Designing an antibody against a MerR regulator

How can an antibody grip a mostly helical surface where acidic and basic side chains sit close together, interspersed with tyrosines and leucines? That is the problem posed by this site on a DNA-binding MerR transcriptional regulator from Actinomycetota.

Target sequence: MDETGKLLQIGDVAERVGLSLRTVRYYEEQGLLTPESRTAGGFRLFSELQVDRLALIKQMKPLGFTIQEMRELLDARDQLQAAGPDARAAARELLSRYADDAAKRCAKLQEQLRQAEGLADQLRAEAG

Starting antibody Fv: VH: QVQLVQSGAEVKKPGASVKVSCKASGYDVAVRYFHWVRQAPGQGLEWMGETGLGNSYTTYNEKFKGKATMTRDTSTSTAYMELSSLRSEDTAVYYCTITAYKALTPAYWGQGTLVTVSS VL: DIVMTQTPLSLSVTPGQPASISCRSSQSLEDFGGNNLLEWYLQKPGQSPKLLIYKVSNRFSGVPDRFSGSGSGTGFTLKISRVEAEDVGVYYCFQSLILRFTFGGGTKLEIK

Folding the sequences together gives this model.
Amino acid sequence: MDETGKLLQIGDVAERVGLSLRTVRYYEEQGLLTPESRTAGGFRLFSELQVDRLALIKQMKPLGFTIQEMRELLDARDQLQAAGPDARAAARELLSRYADDAAKRCAKLQEQLRQAEGLADQLRAEAG
Amino acid sequence: QVQLVQSGAEVKKPGASVKVSCKASGYDVAVRYFHWVRQAPGQGLEWMGETGLGNSYTTYNEKFKGKATMTRDTSTSTAYMELSSLRSEDTAVYYCTITAYKALTPAYWGQGTLVTVSS
Amino acid sequence: DIVMTQTPLSLSVTPGQPASISCRSSQSLEDFGGNNLLEWYLQKPGQSPKLLIYKVSNRFSGVPDRFSGSGSGTGFTLKISRVEAEDVGVYYCFQSLILRFTFGGGTKLEIK
Repeated sequence: MDETGKLLQIGDVAERVGLSLRTVRYYEEQGLLTPESRTAGGFRLFSELQVDRLALIKQMKPLGFTIQEMRELLDARDQLQAAGPDARAAARELLSRYADDAAKRCAKLQEQLRQAEGLADQLRAEAG
Repeated sequence: QVQLVQSGAEVKKPGASVKVSCKASGYDVAVRYFHWVRQAPGQGLEWMGETGLGNSYTTYNEKFKGKATMTRDTSTSTAYMELSSLRSEDTAVYYCTITAYKALTPAYWGQGTLVTVSS
Repeated sequence: DIVMTQTPLSLSVTPGQPASISCRSSQSLEDFGGNNLLEWYLQKPGQSPKLLIYKVSNRFSGVPDRFSGSGSGTGFTLKISRVEAEDVGVYYCFQSLILRFTFGGGTKLEIK
């Protein structure tokens, strides 16, 4: 089965995204991932949509977002697909705020990187 | 700013059901999580569950699965909690609460709804 | 479930004196991003609970700066630097890390 129709067990999902199995199970237990179906043996199967959600969660973690912020962002994305006009408009506003927040957190990381590079330069010069 | 107004006190007989409403008004209420919290007479607070955004999932404290049904109506900014098969042990004040922007934890609380179950 | 244990069960404080309330969780409240998801609430007599502190140490809007929170992992403290008469009520800690979310048993603060 190709990627568009492929269902993955949780271990394959974890490997695909580059997260530990323990981490992926944690996010599933918190409702951030939902199995699409189960095998005859009862093993959970996940779709590409669930892999995409996990990839987004992975990007949010180093920016310092909490698990509850991740849940809120993912729920807002779901509202864009399914909600009526009022709820969809509210969801767009919330996603815009998360985009602004992510941009601020990215800028903070870039400043930390510049400071770290400055330290490396200083130490090299002192050794010199 | 954000206000939550709950429906009035209810007196019910054992075996009946009750539906408590919680109308939210104010900024961003459509995208906020509603939580329900119980406080039995003379007792502490007990988290019952939460209702997510729009037609998102509802997550229950396992203790209340099958007892409580939590729903919301986005168009009216109203959350509902229905308790079924009432028993005297269900006598309590039931609070609805909504998360605040950035805090993402129960921040704005309704006035509470006393549900009394007696014969 | 994460069990939240508060100590003391009650305390009586002379106005102007400090107060400290402890909350211990049966599991770490740290998420994978290093955030500790621990909140403090106050329920004044006859009122609904009110949020005081979220994520250990962040005061909610309108909360006086005499309230402060600290801790990480499994141990957390709410401090009131100078207790005032309006601080009377029951204080609850709350964890929002793991479903089912849980409150502590409460700590009653009274004025002596």

All structures and shifts in binding are computed, and none is checked by experiment. Antibody residues carry H: or L: for the heavy or light chain, numbered sequentially along each; unprefixed residues are the target's. Each variant is built on and compared with the reference, the best design so far.

Q: What does H:Y33R/H:L104G do to the starting design?

A: Predicted binding is about the same, and the reference stays. In CDR-H1, arginine trades tyrosine's hydrogen bond to Asp75 for a salt bridge, but lies near the like-charged Arg71. In CDR-H3, glycine gives up leucine's packing on Gln68 and Glu69. The pose shifts, and gains and losses may cancel.

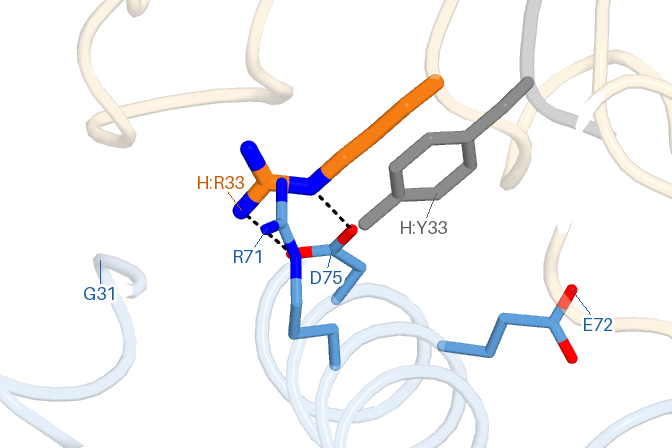
H:Y33R near Arg71 and Asp75, with the old side chain gray, the new one orange and target residues blue. In every panel, a dashed line is a polar contact in that particular model; only those that persist from model to model count as bonds in the text.

Q: How does H:L104V fare?

A: It scores above the reference and is carried forward. Valine keeps leucine's contact with Gln68 and packs against Glu72 in place of Glu69. A shorter, branched side chain may fit this helix face more snugly.

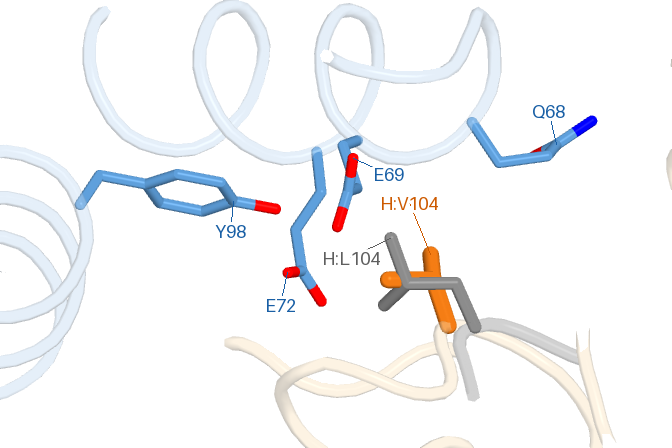
H:L104V with Gln68, Glu69 and Glu72.

Q: What about H:Y101S/L:L97F?

A: Predicted binding is far weaker, so both are dropped. H:Tyr101 in CDR-H3 lies against Leu94, Arg97 and Tyr98 and hydrogen-bonds to the Arg97 backbone; serine keeps none of this. The CDR-L3 phenylalanine gains packing on Tyr26. The lost tyrosine is the likelier cause, though it is not tested alone.

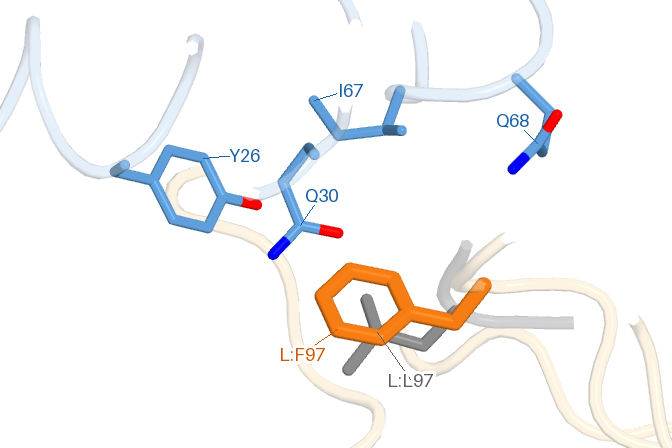
L:L97F with Tyr26 and Gln30.

Q: What follows from L:F32L/L:F101L?

A: The pair is expected to hurt and is discarded. In CDR-L1, L:Phe32 covers Arg22, Thr23 and Tyr26, whereas leucine meets Tyr26 and Tyr27. In CDR-L3, L:Leu101 loses phenylalanine's faint contact with Gln68 and Arg71. Either ring may be missed.

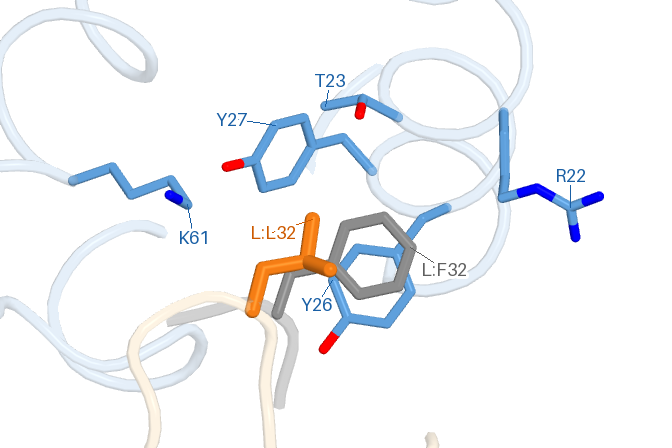
L:F32L among Arg22, Thr23, Tyr26 and Tyr27.

Q: What happens with H:A30P/H:L53P?

A: This variant is predicted to bind more tightly and becomes the reference. Where alanine had no lasting contact, H:Pro30 packs on Ala87 and its backbone hydrogen-bonds to Gln79. H:Pro53 in CDR-H2 retains leucine's contacts with Asp75 and Gln79. Proline restricts the backbone and may steady these loops.

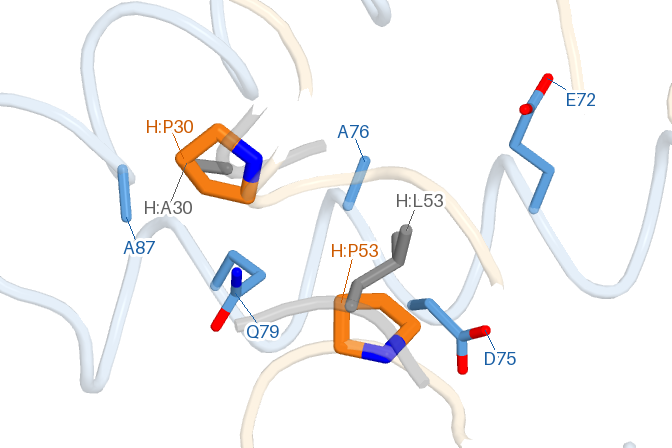
H:L53P and H:A30P near Asp75, Gln79 and Ala87.

Q: And H:V104R/L:I98Y?

A: It scores far below the reference and is set aside. Arginine forms salt bridges with Glu69 and Glu72 and a hydrogen bond to Tyr98, while the new CDR-L3 tyrosine reaches Tyr26. However, H:Tyr101 loses its packing on Tyr98, and L:Lys55 its salt bridge to Glu69. The long arginine may displace its neighbours, although both changes remain suspects.

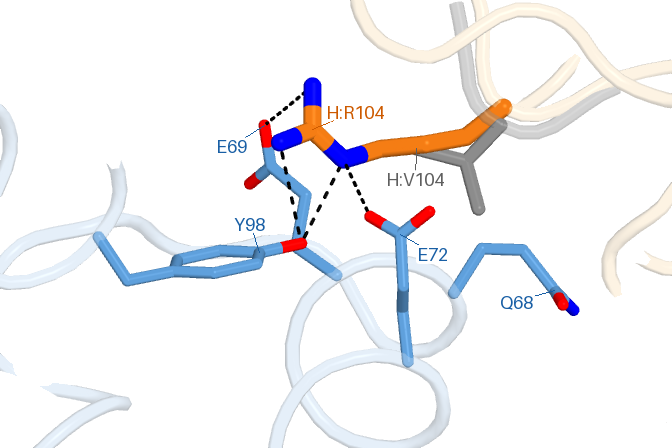
H:V104R with Glu69, Glu72 and Tyr98.

Q: Where does L:N35H/L:L97Y land?

A: It scores level with the reference, which stands. Histidine in CDR-L1 repeats asparagine's hydrogen bond to the Gly64 backbone and its packing on Thr66. Tyrosine rests on Tyr26, which leucine only grazes, without evident benefit.

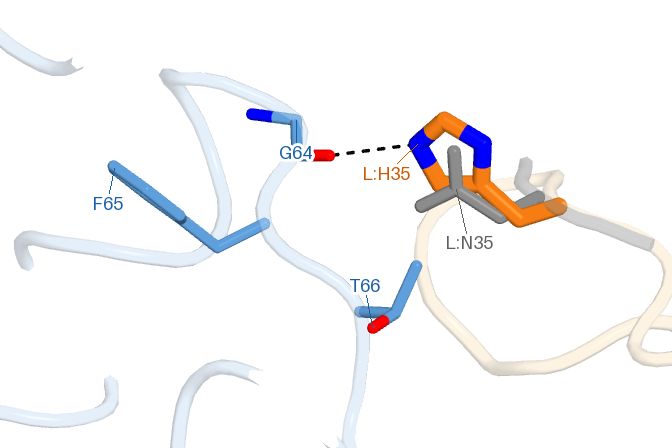
L:N35H beside Gly64 and Thr66.

Q: What is the effect of H:D28E/L:G33I?

A: Predicted binding is weaker, and neither is kept. The CDR-H1 acid stays marginal, brushing Arg97 instead of Ala90. Isoleucine adds packing on Lys61 and Gly64, so the contacts do not explain the decline. CDR-L1 may need glycine's flexibility.

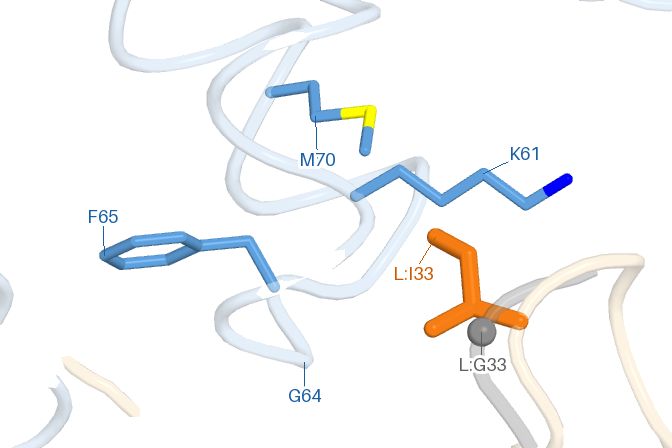
L:G33I beside Lys61 and Gly64.

Q: How does H:P30A/H:G54N compare?

A: Predicted binding hardly moves, so the reference holds. Alanine gives up the Gln79 hydrogen bond and the Ala87 packing, and asparagine in CDR-H2 skims Gln79 as glycine does. This hints that H:Pro53 matters more than H:Pro30, though the asparagine clouds the comparison.

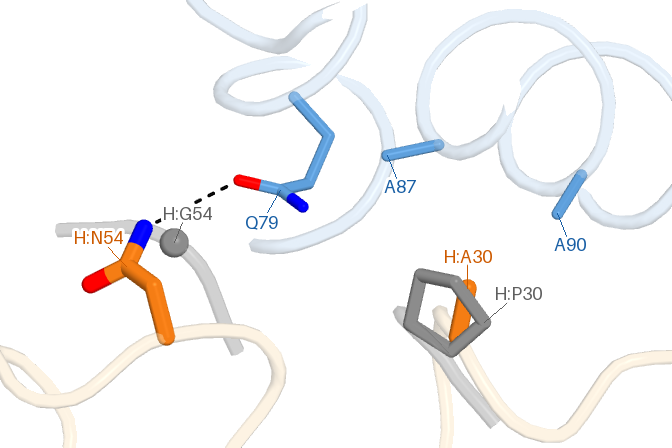
H:P30A and H:G54N near Gln79 and Ala87.

Q: What comes of L:D31L/L:F32G?

A: It scores far below the reference and is dropped. L:Asp31 hydrogen-bonds to the Ile67 backbone, and L:Phe32 packs on Thr23, Tyr26, Tyr27 and Lys61. Leucine's side chain cannot make that bond, and glycine has no ring. The variant cannot be placed reliably, so its contacts are unknown, but CDR-L1 may have lost an anchor.

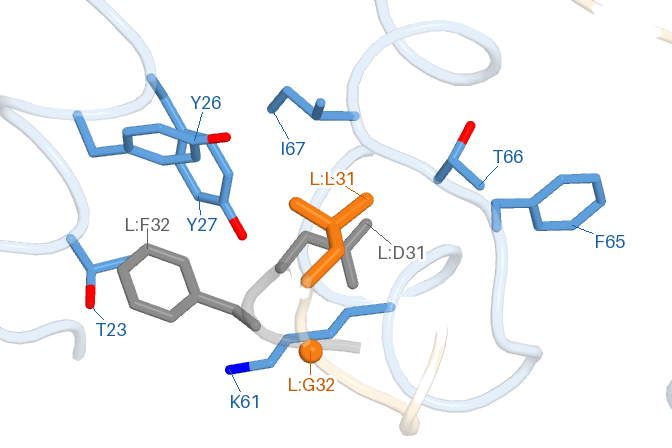
L:D31L and L:F32G laid onto the reference pose, near Tyr26, Lys61 and Ile67.

Q: What does H:P30M/H:Y101N bring?

A: It is predicted to bind more weakly and is not kept. Methionine preserves proline's contacts and adds Asp86. Asparagine still packs on and hydrogen-bonds to Arg97, but no longer covers Leu94 or Tyr98. As with serine, the missing ring is the probable cost.

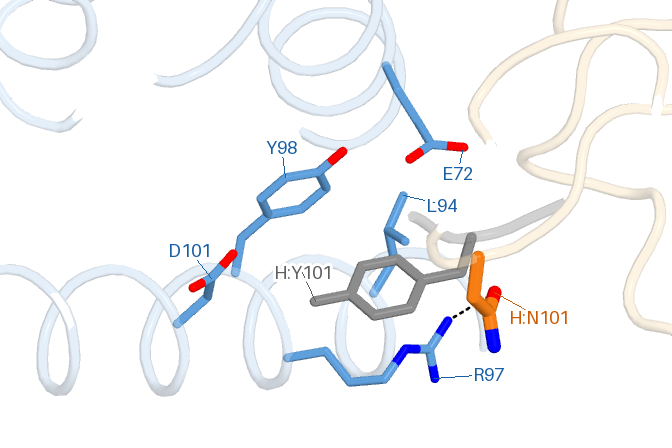
H:Y101N with Leu94, Arg97 and Tyr98.

Q: What about H:Y57R/L:L97R?

A: Predicted binding is stronger, making this the new reference. The CDR-H2 tyrosine has no stable contact, whereas arginine reaches the Glu28 backbone with a hydrogen bond. L:Arg97, like leucine, only skirts the target, and L:Asp31 gains packing on Ile67. The new bond is a plausible cause, but neither arginine is tested alone.

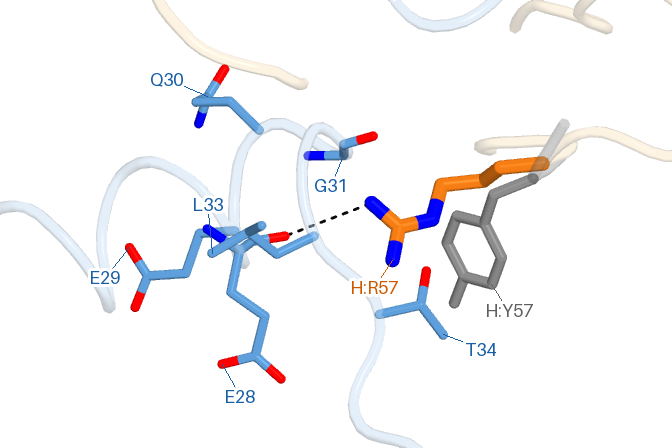
H:Y57R near Glu28.

Q: How does H:Y27W/H:R32T turn out?

A: These CDR-H1 changes are expected to hurt and are dropped. Tryptophan loses tyrosine's hydrogen bonds to Glu93 and Arg97. Threonine touches Leu94 but replaces arginine's salt bridge to Glu72 with a hydrogen bond. H:Pro30 also leaves Gln79 and Ala87 for Glu93 and Leu94, suggesting that the loop sits differently.

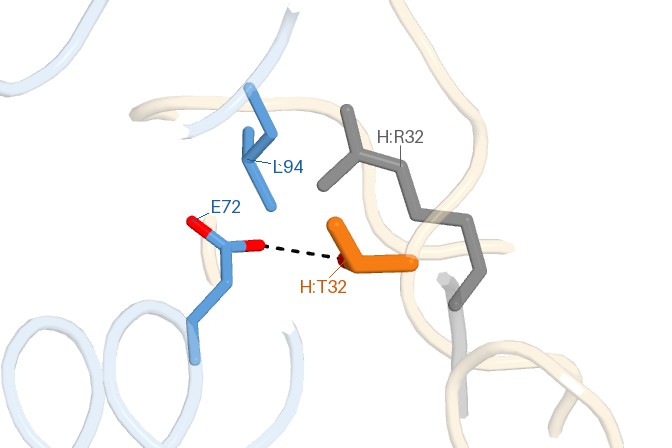
H:R32T with Glu72 and Leu94.

Q: What does H:T99K do?

A: It scores below the reference, which stays. The CDR-H3 threonine just grazes Glu72, while lysine brings a positive charge near Arg71. H:Tyr33 loses its hydrogen bond to Arg71, and H:Val104 its packing on Glu72. Repulsion and crowding are likely causes.

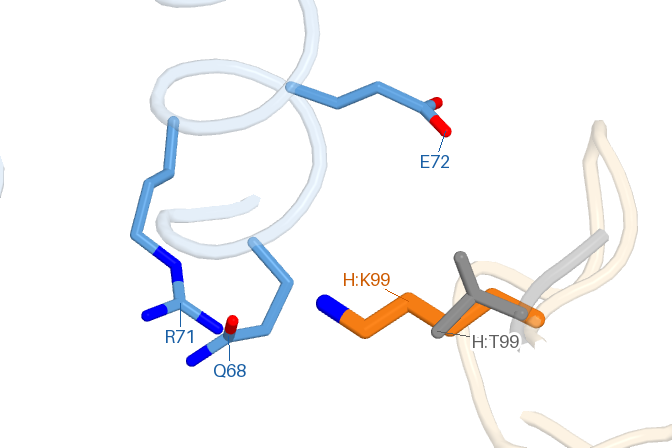
H:T99K with Arg71 and Glu72.

Q: And H:Y33F?

A: Predicted binding is essentially unchanged, and tyrosine is retained. Phenylalanine still packs on Arg71 but loses the Asp75 packing and the hydrogen bonds to both residues. Those bonds may only repay the cost of taking the hydroxyl out of water.

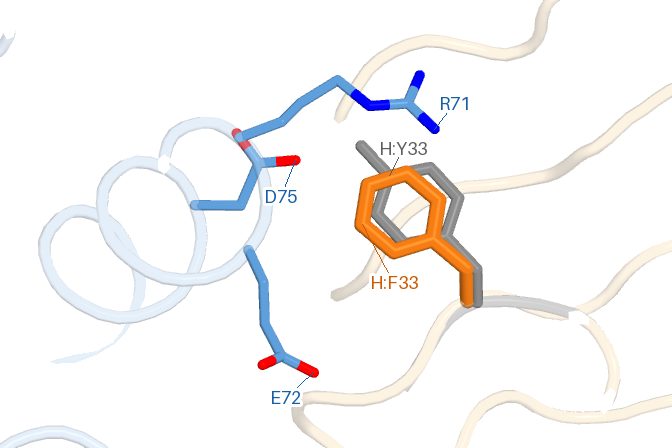
H:Y33F with Arg71 and Asp75.

The best design overall combines H:A30P/H:L53P/H:Y57R/H:L104V/L:L97R. It is predicted to bind far more tightly than the start, with a confidently modelled interface.

Final sequence: VH: QVQLVQSGAEVKKPGASVKVSCKASGYDVPVRYFHWVRQAPGQGLEWMGETGPGNSRTTYNEKFKGKATMTRDTSTSTAYMELSSLRSEDTAVYYCTITAYKAVTPAYWGQGTLVTVSS VL: DIVMTQTPLSLSVTPGQPASISCRSSQSLEDFGGNNLLEWYLQKPGQSPKLLIYKVSNRFSGVPDRFSGSGSGTGFTLKISRVEAEDVGVYYCFQSRILRFTFGGGTKLEIK

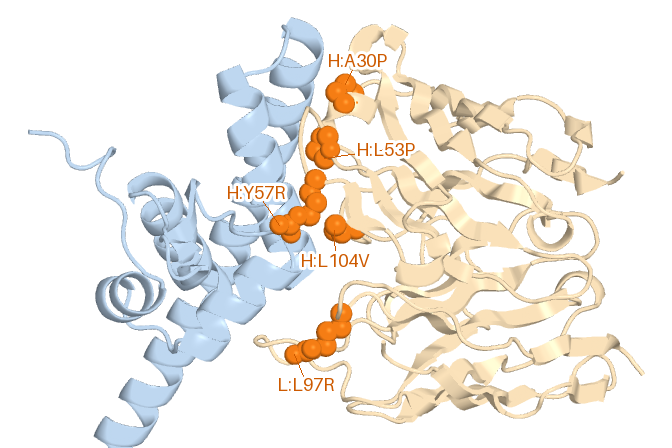
The final complex, with the target pale blue, the antibody pale orange and changed side chains as orange spheres.

What does this target want? The predictions favor aromatic rings at H:101, against Leu94, Arg97 and Tyr98, and at L:32, against Tyr26, Tyr27 and Lys61. They favor compact valine at H:104 and keeping the polar partners: L:Asp31 for the Ile67 backbone, H:Tyr27 for Glu93 and Arg97, and H:Arg32 for Glu72. Proline at H:53 and arginine at H:57 also look useful. Apart from valine, these preferences rest on paired changes. H:33 and L:35 appear more tolerant.

The predictions argue against shrinking the two rings, placing lysine at H:99 beside Arg71, or adding bulk at H:104 or L:33. Extra contacts, even salt bridges, do not ensure stronger predicted binding on this crowded surface.